# Interface edits in a minibinder against a Bacillales DUF5348 protein

The starting design was an 87-residue minibinder modelled against a DUF5348 domain-containing protein from Bacillales. All structures and binding outcomes described here were computed, not measured.

Target sequence, possibly one domain of the protein: MKIRRVPLFYDKEQDRWCADIDGCSYGLHCGEVFRLHIGKQGFDCRLEMDTSWYIITEGGRFTLREHQRYLVSL

Starting binder sequence: MDIEKYLKSLGVEFEAEEAPGAKGGKAFKLKDKKGDIVALILELSENEIDFRVVDNGKLKQYVLDLSDEEDKKKFKLVLKNAGIIEQ

Predicted complex (target, then binder):
Amino acid sequence: MKIRRVPLFYDKEQDRWCADIDGCSYGLHCGEVFRLHIGKQGFDCRLEMDTSWYIITEGGRFTLREHQRYLVSL
Amino acid sequence: MDIEKYLKSLGVEFEAEEAPGAKGGKAFKLKDKKGDIVALILELSENEIDFRVVDNGKLKQYVLDLSDEEDKKKFKLVLKNAGIIEQ
């Protein structure tokens, strides 16, 4: 069963990106795939970490910004 | 610069929120003329933004300094192409 359209946020204390699922924080792992939503558009992506956090999509590599919340489906 | 005021001056429809844990920065979700969210902005500093936009089904990202006239022109052009502002 998929988890749909939940906030993805950065936990600076743990240096992890977390999904907020019904008020519970679930940390994501490097290599984890998910769908990023901007409005009605969705982009399949993979979470990666090198010197900073980023996502890999069909259209390229995009930095994740610590202070931005994203909408994702897992 | 007051990014929210600037967006309003351009006729951009948006939803604003405080970025969690941010040093006073805001985040914006920009709407096209149909009311669909098609872009995200995060304030990086006083004049600098991270601007992400859906362009013909593709995600694009720009880091723009809105105190720079060339970056302002690019910003407005991308806003027009995305259907966020007129012309």

The binder met the target with three strands and neighbouring loops. Binder L40, V54, L59 and Q61 covered a largely hydrophobic patch formed by target I38, Q41, F43 and F62. Binder D36 made a salt bridge with target K40, and binder I37 rested on target G39.

Binder L42 lay against a polar target loop at R65, H67 and Q68. Binder L44 also touched target R65, and binder D50 paired with its charge. Binder R52 sat near the same arginine while hydrogen bonding to the backbone of target T63. A binder loop carrying A19, P20 and A22 met target H67 and R69.

Each round edited the best design so far, called the reference.

## Round 1: V54Y+Q61L

Relative to the starting design, V54Y+Q61L made the predicted interaction much weaker. Binder V54, on strand 4, had nestled among target I38, Q41 and F43, while Q61, on strand 5, had touched target F62. The variant could not be placed reliably and was discarded. Tyrosine may have crowded the patch, but this round did not separate the two edits.

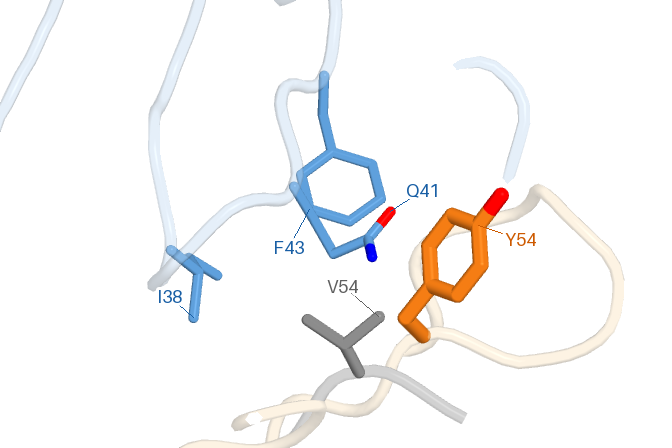
V54Y beside target I38, Q41 and F43, with the old side chain in gray, the new one in orange and target residues in blue. In every panel, a dashed line is a polar contact in that particular model; the text goes by what most predictions agree on, which may be fewer bonds.

## Round 2: I37A

With I37A, predicted binding went down sharply. The binder's loop isoleucine had covered target G39, and the alanine variant found no dependable position. Glycine leaves its backbone accessible to a large side chain, and alanine was probably too short to reach it. I37 was retained.

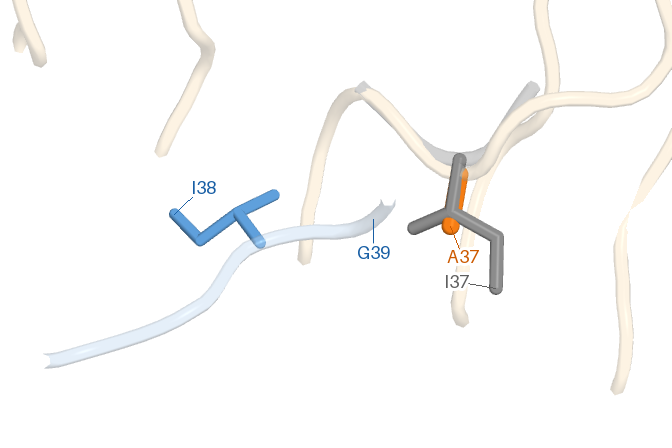
I37A laid onto the earlier design's pose, beside target I38 and G39.

## Round 3: A19T+K58T

Once A19T+K58T was introduced, the modelled binder became neither appreciably tighter nor weaker. Threonine at loop position 19 touched target H67 as alanine had, and binder position 58, on strand 5, only grazed target F43 with either side chain. The reference stayed the same.

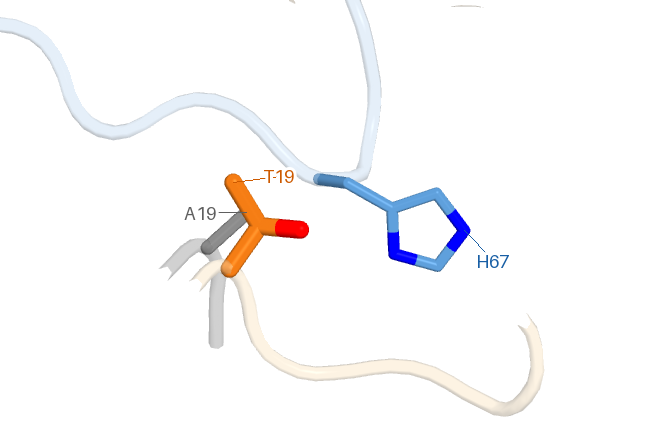
A19T beside target H67.

## Round 4: A22Y+L42V

In the A22Y+L42V variant, predicted recognition of the target was poorer than in the reference. Binder Y22 kept its loop's contact with target H67 and added a backbone hydrogen bond to it. On strand 3, the shorter V42 still reached target R65 and Q68 but lost H67. That loss may have outweighed the new bond, although the tyrosine could also have been responsible. Neither edit was kept.

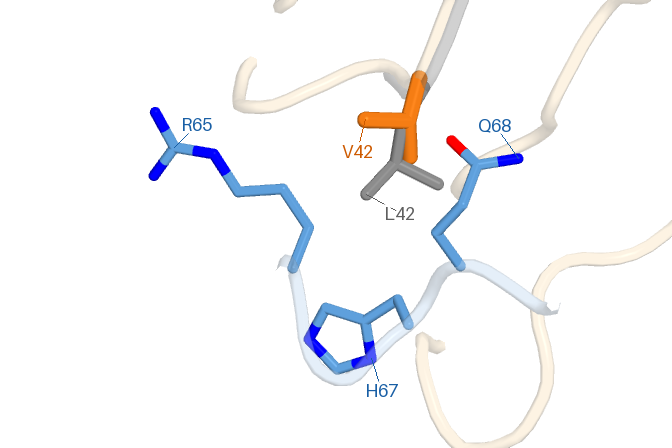
L42V beside target R65, H67 and Q68.

## Round 5: D36M+Q61F

When D36M+Q61F was put into the binder, computed affinity fell steeply. Methionine removed the loop charge that had paired with target K40, and phenylalanine replaced the glutamine beside target F62 with a bulky ring. Either could have disturbed the interface, and no reliable complex emerged to distinguish them. Both were dropped.

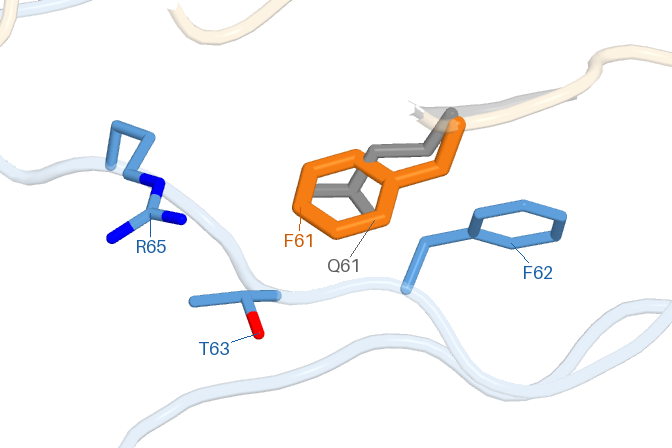
Q61F laid onto the earlier design's pose, beside target F62, T63 and R65.

## Round 6: D36W

The sequence containing D36W was predicted to bind far more loosely, and its placement was uncertain. Tryptophan could not reproduce the aspartate's salt bridge with target K40. Both variants lacking D36 had thus fared badly, suggesting that the charge pair mattered, though added bulk was another possible cause. D36 stayed.

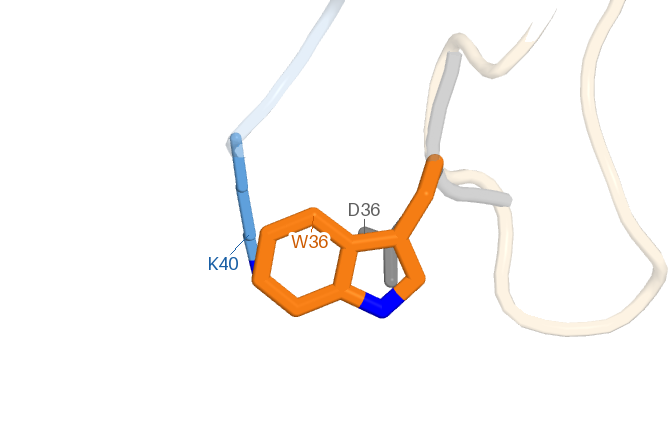
D36W laid onto the earlier design's pose, beside target K40.

## Round 7: E17G

Relative to the reference, E17G weakened the predicted interaction. Binder E17, on strand 1, had only brushed target R69, so its contacts hardly explained why the variant lacked a settled pose. Glycine may have loosened the strand or removed a longer-range attraction to the arginine. The edit was rejected.

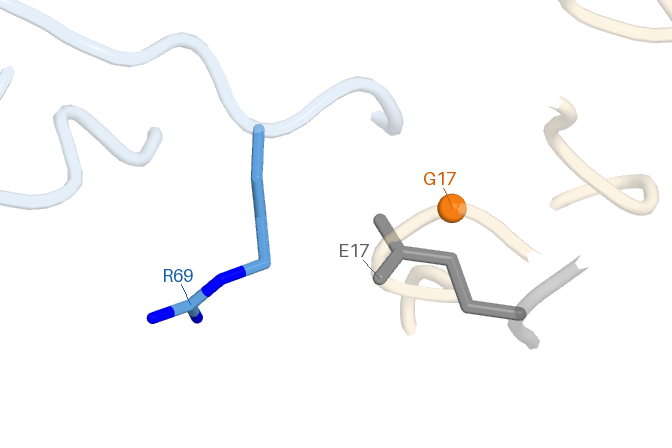
E17G laid onto the earlier design's pose, near target R69.

## Round 8: L44F+R52E

With L44F+R52E, predicted binding stayed roughly where it was. On strand 4, E52 removed the like-charge pairing with target R65 and traded the hydrogen bond to target T63 for packing and a hydrogen bond with target Y70. Binder Q61 took up contact with T63, bonding to its backbone. However, F44 in the loop made no lasting contact, and binder L42 lost target R65. Gains and losses may have cancelled, and the pair was not carried forward.

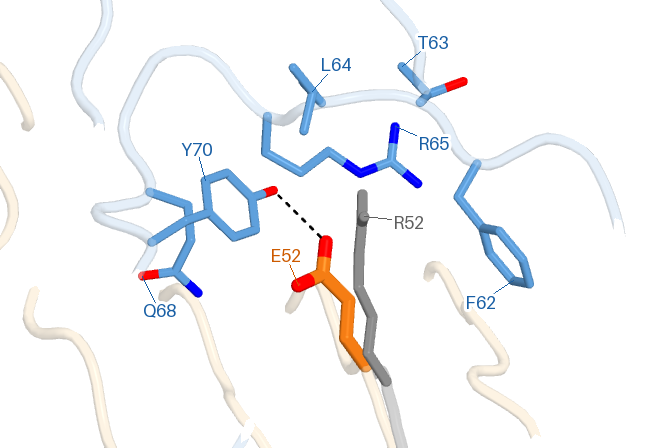
R52E with target F62, T63, L64, R65, Q68 and Y70.

## Round 9: P20I+G25L

Once P20I+G25L was introduced, the design became a tighter binder in the prediction. Binder P20 had touched target R69 and made a backbone hydrogen bond to target H67. I20 preserved both, and added packing against H67 and a bond between the two backbones. Unlike proline, isoleucine has an amide hydrogen to donate and leaves the backbone freer, which may have improved the loop's fit.

Binder position 25 made no consistent contact before or after. The contacts therefore pointed to position 20, but neither edit was tested alone. The pair became the new reference.

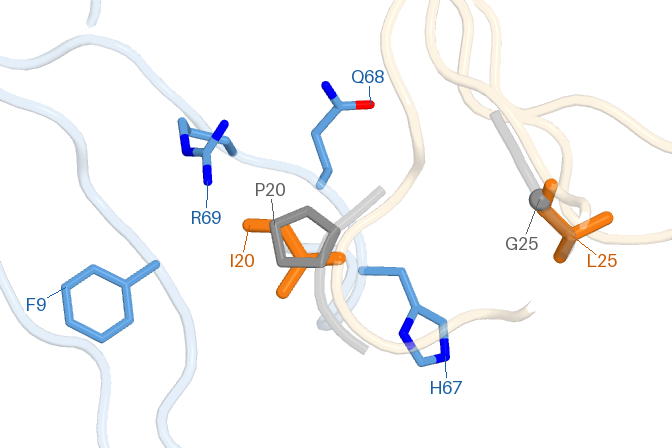
P20I+G25L with target F9, H67, Q68 and R69.

## Round 10: K26Y+V54I

In the K26Y+V54I variant, computed recognition was far poorer than in the reference. Binder K26, on strand 2, had no stable target contact, whereas V54 had sat against target I38, Q41 and F43. A fit sensitive to side-chain shape at position 54 was plausible, but with two edits and no trustworthy pose the cause remained open. Neither was adopted.

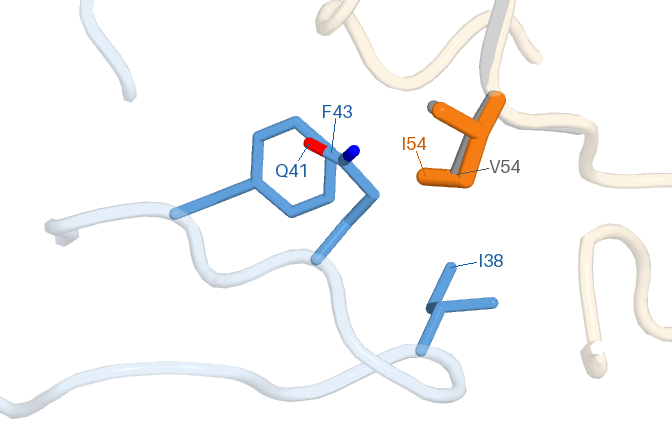
V54I laid onto the earlier design's pose, beside target I38, Q41 and F43.

## Round 11: R52V

When R52V was put into the binder, predicted affinity rose. Arginine had bonded to the backbone of target T63 while holding a positive charge near target R65. Valine instead lay against target F62. Binder Q61 took over the bond to T63 and binder K58 reached target G59, although binder L44 lost R65.

The gain probably combined relief of charge repulsion with hydrophobic packing by a residue well suited to strands. Glutamate had also removed the repulsion, alongside L44F, but without contacting F62 or giving a net benefit. R52V joined the reference.

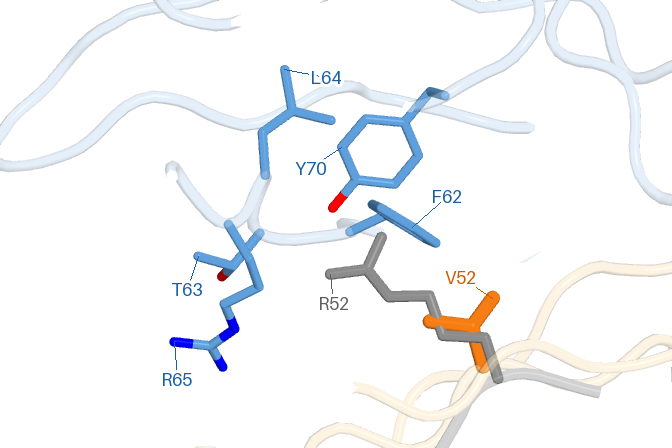
R52V with target F62, T63, L64, R65 and Y70.

## Round 12: K26Y+N47D

The sequence containing K26Y+N47D was predicted to bind about as tightly as the reference. Neither binder position, 26 on strand 2 or 47 in a loop, consistently engaged the target before or after. The edits were left out.

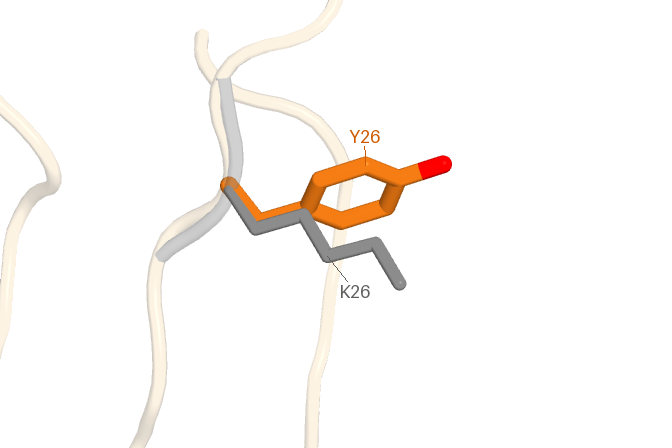
K26Y, with no target residue close enough to be drawn.

## Round 13: V54E

Relative to the reference, V54E made the modelled interaction neither clearly stronger nor weaker. Glutamate kept contact with target Q41 and F43 but lost I38, while binder L44 regained target R65. Its flexible, unbranched stem may have fitted where tyrosine and isoleucine did not, although those had been tried with other edits and before R52V. V54 was retained.

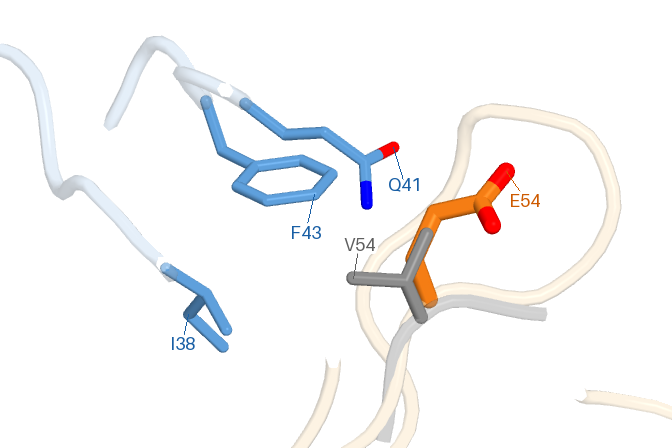
V54E beside target I38, Q41 and F43.

## Round 14: K23P

With K23P, predicted binding essentially stayed put. Neither residue at this binder loop position held a contact with the target, and the loop apparently tolerated proline's restricted backbone. The reference was unchanged.

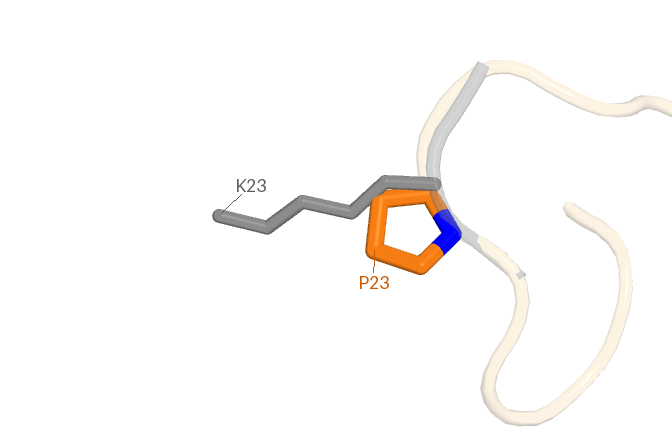
K23P, with no target residue near enough to show.

## Round 15: K26Y

Once K26Y was introduced alone, the binder was expected to be about as tight as before. Position 26 again made no lasting contact, and the edit was not kept. This made V54I the likelier cause of the loss in round 10, although the reference had since acquired R52V.

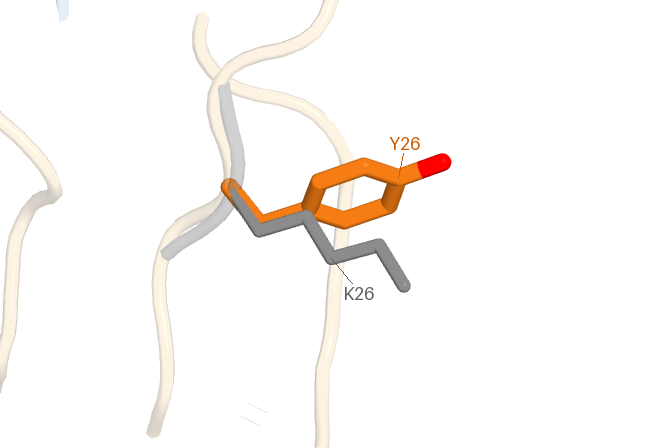
K26Y, with no target residue within drawing range.

## Round 16: Q61L

In the Q61L variant, predicted recognition was poorer than in the reference. Leucine still touched target F62 but lost both the packing with target T63 and the hydrogen bond to its backbone. Binder K58 also left target G59. Glutamine's amide seemed to supply a polar interaction that hydrophobic contact could not replace, and Q61 stayed.

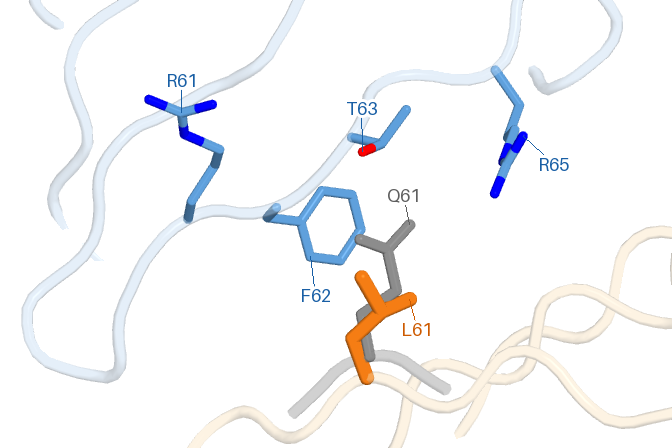
Q61L beside target R61, F62, T63 and R65.

## Round 17: K60R

When K60R was put into the binder, computed affinity held about level. The strand 5 lysine had no persistent contact, and arginine kept the charge while only skimming target G59. The edit was not adopted.

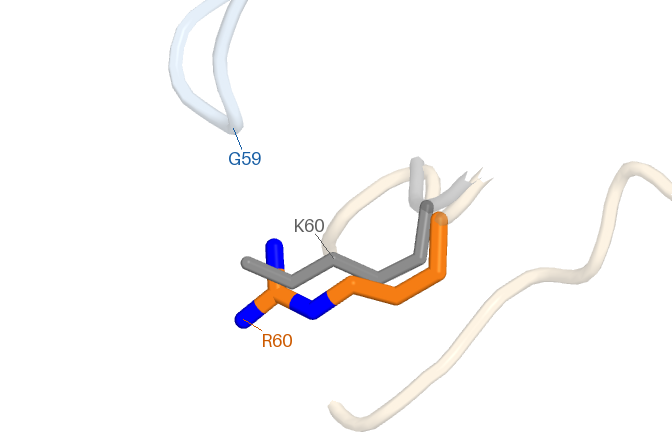
K60R near target G59.

## The final design: P20I+G25L+R52V

The best design combined the edits of rounds 9 and 11. It was predicted to bind far better than the starting design, with a confidently modelled interface.

Final binder sequence: MDIEKYLKSLGVEFEAEEAIGAKGLKAFKLKDKKGDIVALILELSENEIDFVVVDNGKLKQYVLDLSDEEDKKKFKLVLKNAGIIEQ

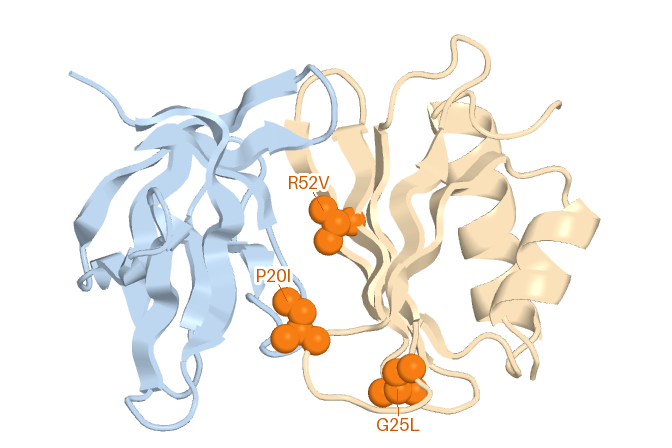
The final complex, with the target in pale blue, the binder in pale orange and the side chains changed by P20I+G25L+R52V as orange spheres.

## What the predictions favored

The predictions favored a hydrophobic strand face, with binder L40, V52, V54 and L59 covering target I38, F43, F62 and Y70. Position 52 did best with a small nonpolar side chain. Position 54 accepted valine or glutamate, whereas variants containing tyrosine or isoleucine there fared badly.

Around this face, they favored acidic binder residues at 36 and 50 opposite target K40 and R65, and glutamine at 61 to bond with the backbone of target T63. Large aliphatic residues suited binder position 37, over target G39, and apparently 42, against target R65, H67 and Q68. Isoleucine at 20, introduced together with L25, offered packing and backbone pairing with target H67. Binder L40, D50 and L59 were never edited, so their roles rested on modelled contacts alone.

The predictions argued against a positive charge at binder position 52, shortening I37, replacing D36 or Q61 with hydrophobic residues, placing glycine at 17, and combining A22Y with L42V. Edits at the peripheral binder positions 23, 26, 47 and 60 brought no predicted gain.